# Minibinder mutations against an arginine repressor

The target is the arginine repressor from unclassified Gemmatimonadota.

Target sequence: MKAKRHAAILQLVRDHQIPNQERLRELLEKEGFEVTQATLSRDMRDLGLIKATADDGTHYYATQDDELLPAPQLAPLVPSLLLRSDSVGTFLVLRTPTGSASALAAALDHENWPEVIGSIAGDDTVLLICKNVPDRQKLARRIAELAGRGR

Starting minibinder: SKMEVLEYVRRMLRKGYRVLERKGLASKLVKEVFDYAFSILDKIERSSRDGVVQAFRVFYLAWMFAKEVVKTKSDKAADKYLKLLRKIEGEV

Structure prediction before any mutation:
Amino acid sequence: MKAKRHAAILQLVRDHQIPNQERLRELLEKEGFEVTQATLSRDMRDLGLIKATADDGTHYYATQDDELLPAPQLAPLVPSLLLRSDSVGTFLVLRTPTGSASALAAALDHENWPEVIGSIAGDDTVLLICKNVPDRQKLARRIAELAGRGR
Amino acid sequence: SKMEVLEYVRRMLRKGYRVLERKGLASKLVKEVFDYAFSILDKIERSSRDGVVQAFRVFYLAWMFAKEVVKTKSDKAADKYLKLLRKIEGEV
């Protein structure tokens, strides 16, 4: 019951610009969910709904995921942007086509892998810095797997 | 493949633009930047060249532009990103 109601709330918020809690309650009733305002307020808090602002200044409910800009993801980028990788001690050096290192580095940052303590991107090179050789070897394996080698 | 990359990038651009719309930040200039980014993807699709690298660079620039719009609540960066996108288009 609660899980089905939460799924309905999420779907309604994604499908409509819902400006206030009463409107959301009305739409829920059309879907067969009869709830008090107190219950709905608690559900919205549990789901992490936030108020966003439309172009005309009106407010509407959204999830936090709907309000996040989609960052470059590493998995789609590596097969196309990774030309080669080389290891030196605790460093992993990635080479990219001209102008592409920043995109790859941004995707790596988004992954937030603990093996990487820092990185620097040039125009065609990303330097990845690891704490020790085992971490660098683990990082190299993660990247090789994304390149589609599966080894 | 080229078409899988283009589909991914178009999806990400649409999501990014929708985020700006929901935040009330999709000005006329913001729309122009995104429309131009989509037009480069269309040119890549029509080209006999691969263009996958350029598609990802288009995505990265649009994402950087969108971040700046959210941070500043302003479209003042639009001309800068249009110039950068034009350079990528010239490579296609």

Every structure and outcome here is a computed prediction, with no affinity measurement behind it.

## The edges of the interface

The binder mutation Ala66Ile, in helix 3, is predicted to be very harmful. Ala66 rests against target Leu69, whereas the isoleucine variant cannot be placed reliably on the target. There may be too little room for a branched side chain, and alanine stays.

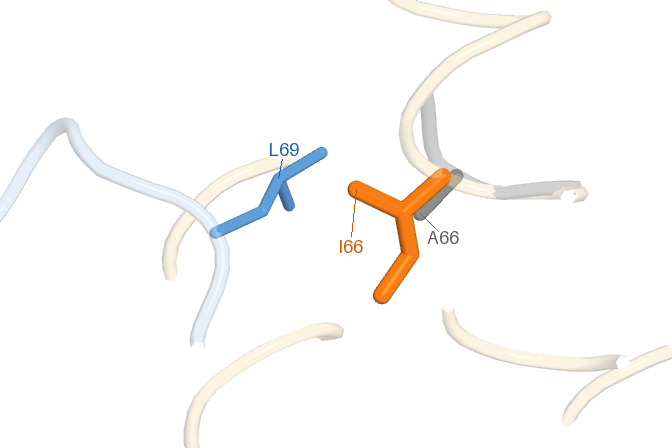
Ala66Ile laid onto the earlier pose beside target Leu69, with the old side chain gray, the new one orange and target residues blue. Each close-up shows one of several predicted models, with close polar atoms joined by dashes; a bond that most other predictions lack is treated as absent in the text.

With Val52Ala, also in helix 3, the modelled interface improves. Valine and alanine both only graze target Ser80, so the contacts do not explain the gain. This becomes the best design so far.

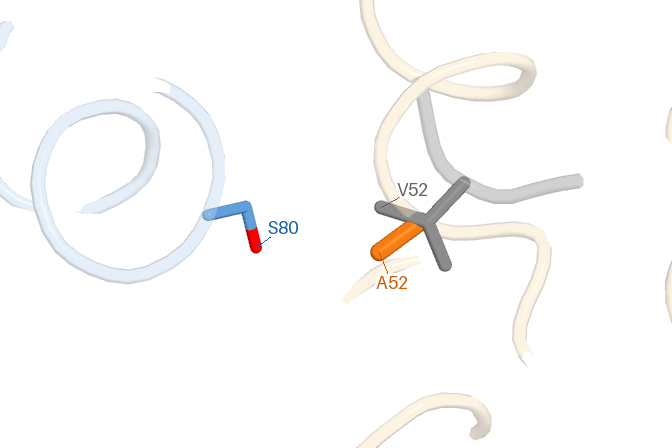
Val52Ala next to target Ser80.

Adding Lys15Gly in helix 1 is predicted to be helpful. Neither residue does more than brush target Pro70, but nearby contacts shift. Binder Leu20 now meets target Leu69, and binder Lys23 gains hydrogen bonds to the backbone of target Gln64 and Asp65. Meanwhile, binder Val19 loses its packing against target Leu68, as does binder Arg22 against target Tyr60 and Asp66. Glycine usually destabilizes a helix, but here it may let helix 1 settle differently along the target loop. The mutation is carried forward with Val52Ala.

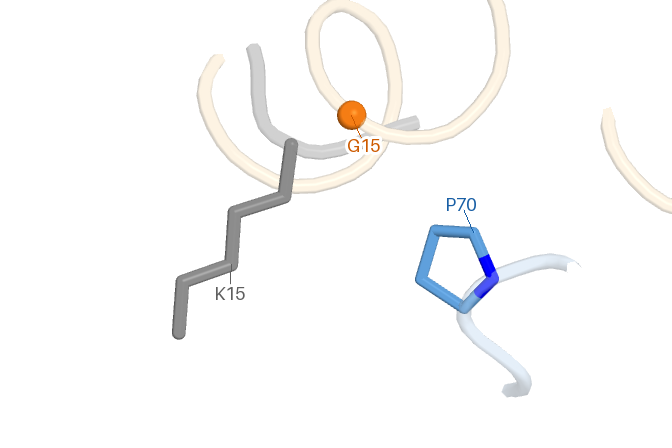
Lys15Gly near target Pro70.

## Helix 1 and the target loop

Met12Gln makes the modelled interface deteriorate sharply. The binder's methionine lies against target Pro70, and with glutamine no dependable binding arrangement emerges. The side chains are similar in length, which suggests that the proline ring needs a nonpolar partner. Met12 is retained.

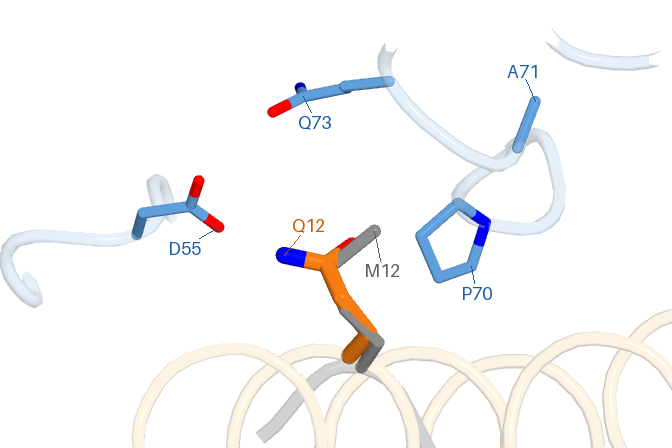
Met12Gln with target Asp55, Pro70, Ala71 and Gln73.

Further along the helix, Val19Ser is predicted to do serious harm. In the best design so far, Val19 sits against target Glu67 and Leu69; the serine variant's position on the target is uncertain. A small polar side chain probably cannot cover that leucine as valine does, and the mutation is dropped.

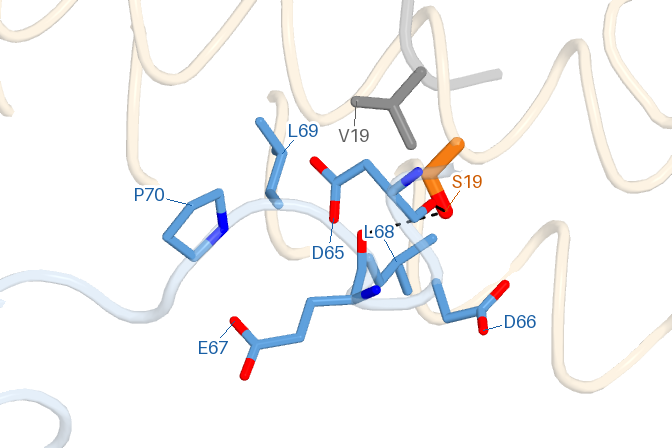
Val19Ser along the target stretch from Asp65 to Pro70.

## The binding face of helix 3

Val53Ala is predicted to be harmless. The binder's valine touches target Leu81 and Pro97, while alanine reaches only Pro97. Binder Val19 also regains target Leu68, which may offset the loss. With no clear gain, the best design so far keeps Val53.

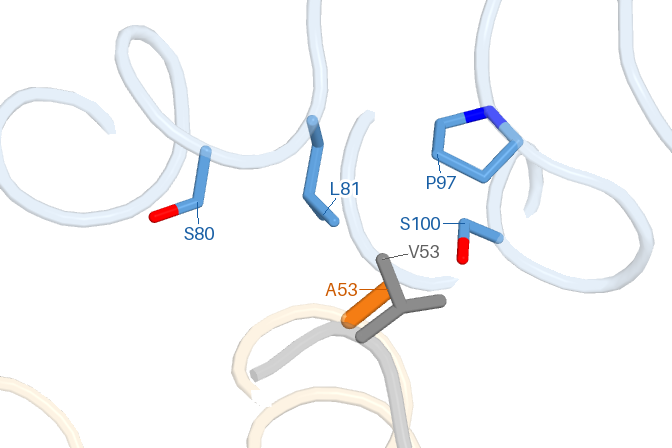
Val53Ala among target Ser80, Leu81, Pro97 and Ser100.

In the Trp63Val variant, the modelled interface deteriorates badly. The binder's tryptophan spans target Ala71 and Pro72 in the loop and Ala106 in a helix, but valine yields no trustworthy model of the complex. It is presumably too short to stand in for a broad, flat ring, and Trp63 stays.

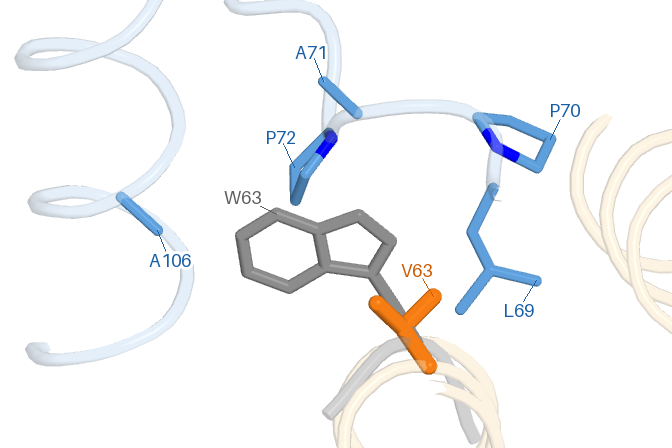
Trp63Val facing target Leu69 through Pro72, and Ala106.

Phe59Trp is predicted to be harmful. Binder Phe59 contacts target Ala71 and Pro72, while tryptophan keeps only Pro72. Binder Tyr8 also loses its hydrogen bond to the side chain of target Gln73. The larger ring may fit awkwardly against the loop, and it is not adopted.

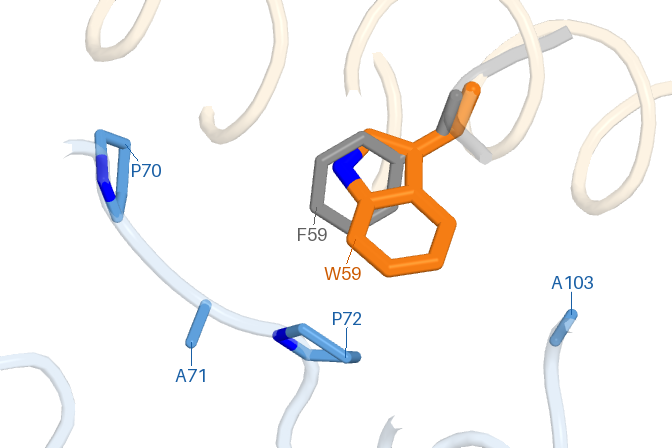
Phe59Trp with target Pro70, Ala71, Pro72 and Ala103.

Tyr60Asn brings a large deterioration in the modelled interface. The binder's tyrosine covers target Ser102, Ala103 and Ala106, and the asparagine variant has no reliable placement. Such small target residues probably offer a shallow surface that a ring covers better than a short amide. The binder keeps its tyrosine.

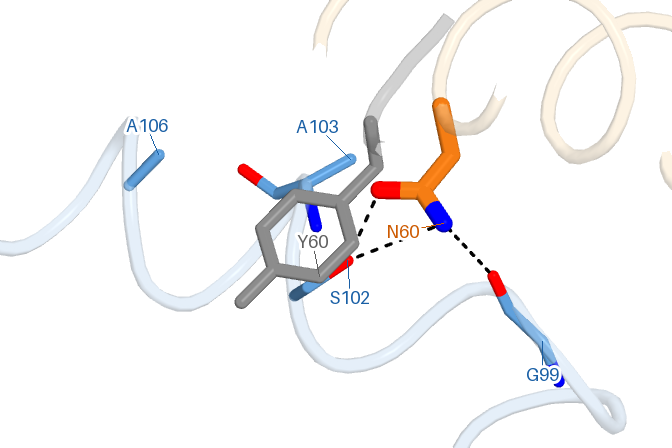
Tyr60Asn opposite target Gly99, Ser102, Ala103 and Ala106.

With Phe59Glu, the modelled interface improves. Like tryptophan, glutamate keeps target Pro72 and gives up Ala71. Binder Tyr8 gains packing against target Leu77, as does binder Lys23 against target Glu67. Lost are the hydrogen bonds from Tyr8 to the target's Gln73 side chain and from Lys23 to its Asp65 backbone, along with binder Leu20's contact with target Leu69.

One reading is that this position needs no ring: glutamate's methylene groups can meet the proline, perhaps leaving room for Tyr8 to settle. No salt bridge appears that would credit the charge itself. Phe59Glu joins Val52Ala and Lys15Gly in the best design so far.

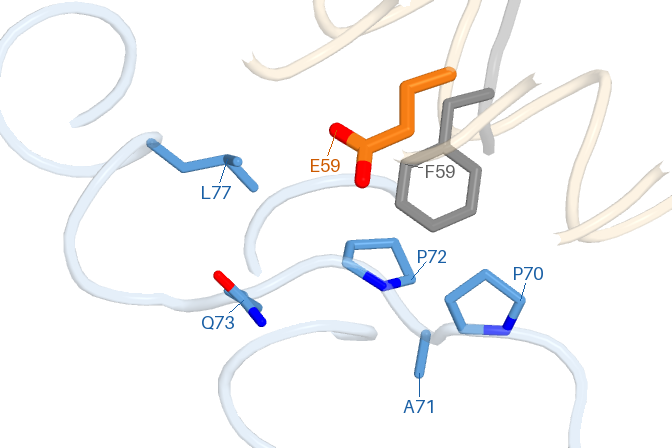
Phe59Glu beside target Pro70 through Gln73, and Leu77.

## Around target Pro76 and Leu77

Back in helix 1, Tyr8Glu is predicted to be strongly harmful. The binder's tyrosine hydrogen-bonds to the backbone of target Gln73 and nestles against Gln73, Pro76 and Leu77. Glutamate only skims Gln73 and Pro76, and binder Met12 loses its hold on target Pro70. A carboxylate seems poorly suited to this largely nonpolar patch, and the variant is set aside.

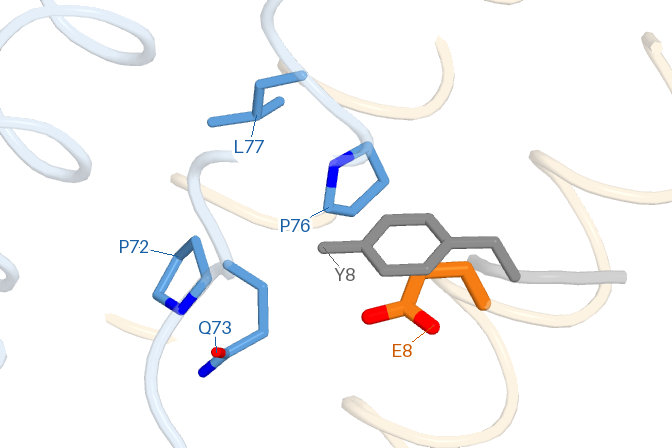
Tyr8Glu with target Pro72, Gln73, Pro76 and Leu77.

At the same position, Tyr8Val makes the modelled interface deteriorate, though less severely. Of tyrosine's contacts, valine retains only target Pro76. Packing between binder Met12 and target Pro70 also goes, as does that between binder Lys23 and target Glu67. Together, these variants suggest that nonpolar character helps but cannot replace tyrosine's reach and hydrogen bond. Tyr8 remains.

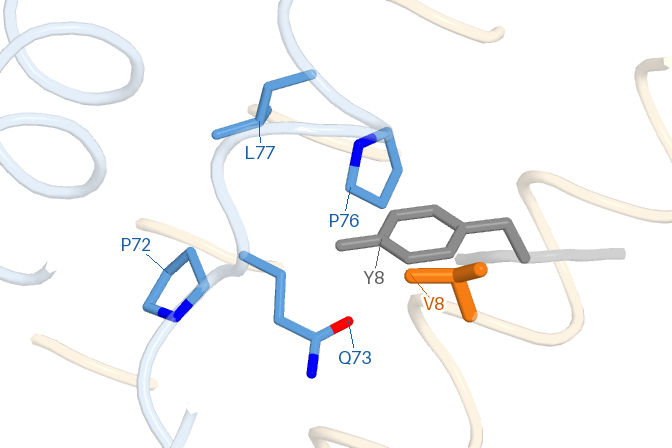
Tyr8Val near target Pro72, Gln73, Pro76 and Leu77.

Phe56Tyr, in helix 3, is predicted to be harmful. Either ring lies against target Pro76, Leu77, Ser80 and Leu81, and tyrosine adds a hydrogen bond to the Pro76 backbone. Elsewhere, binder Lys23 loses its packing against target Glu67. Stripping water from a hydroxyl in this greasy setting may cost more than the new bond returns. Phenylalanine is kept.

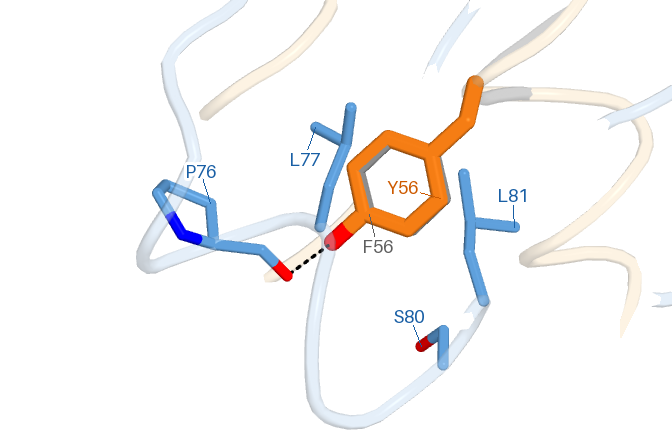
Phe56Tyr with target Pro76, Leu77, Ser80 and Leu81, the old binder laid onto the new pose.

## Around target Ala103 and Ala106

Under Tyr60Ser, the modelled interface deteriorates greatly. The binder's serine touches target Ser100 instead of the Ser102, Ala103 and Ala106 surface that tyrosine covers. The losses spread along helix 3: binder Val53, Glu59 and Trp63 lose target Leu81, Pro72 and Ala71, respectively. Given the asparagine result too, the ring probably helps seat the whole helix, and it stays.

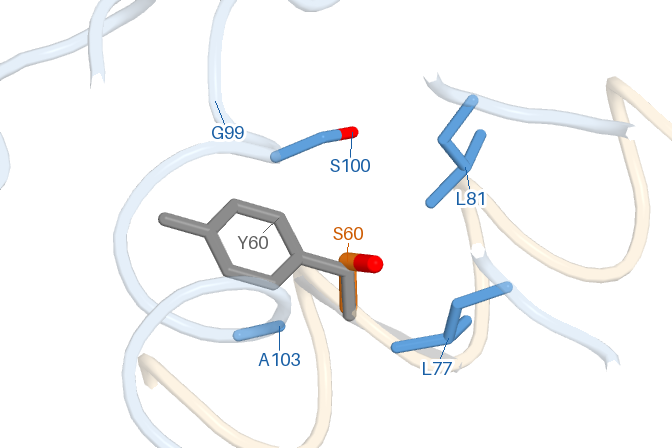
Tyr60Ser with target Leu77, Leu81, Gly99, Ser100 and Ala103, the old binder laid onto the new pose.

Trp63Tyr leaves the modelled interface about as good as before. The binder's new tyrosine keeps target Ala71 and Pro72, gives up Ala106 and picks up Leu69 and Pro70. Set beside the valine variant, this suggests that a large aromatic side chain matters more than which ring it carries. The best design so far retains Trp63.

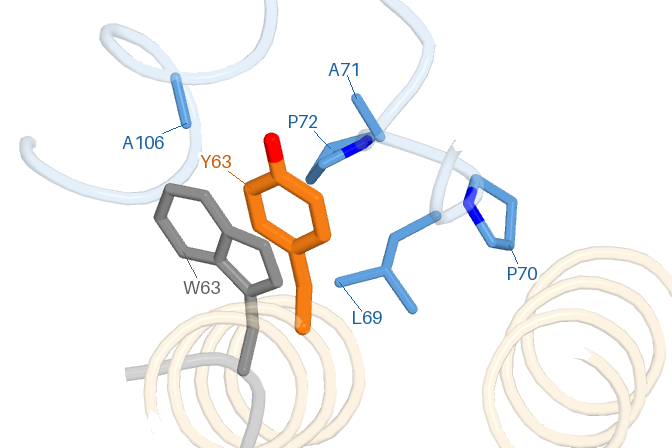
Trp63Tyr beside target Leu69 through Pro72, and Ala106.

## The interface as a whole

The best design overall combines Lys15Gly, Val52Ala and Phe59Glu. Its modelled interface is much improved over the start and is predicted with confidence.

Final minibinder: SKMEVLEYVRRMLRGGYRVLERKGLASKLVKEVFDYAFSILDKIERSSRDGAVQAFRVEYLAWMFAKEVVKTKSDKAADKYLKLLRKIEGEV

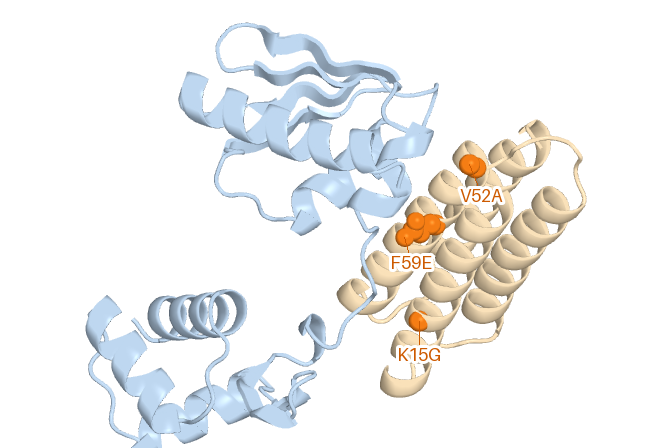
The final complex, with the target pale blue, the binder pale orange and the side chains changed from the start as orange spheres.

The predictions favor a mostly nonpolar binder face built around aromatic rings: tyrosine at 8 for target Gln73, Pro76 and Leu77; phenylalanine at 56 for the target helix from Pro76 to Leu81; tyrosine at 60 for target Ser102, Ala103 and Ala106; and tryptophan or tyrosine at 63 for target Ala71 and Pro72. Along the target loop, they favor nonpolar Met12 and Val19 and a small Ala66 on the binder. They also prefer glycine at binder position 15, alanine at 52 and glutamate at 59, while 53 accepts valine or alanine.

On the binder, the models argue against shrinking the rings at 8, 60 or 63 to short side chains, making 12 or 19 polar, adding a hydroxyl at 56, or adding bulk at 59 or 66.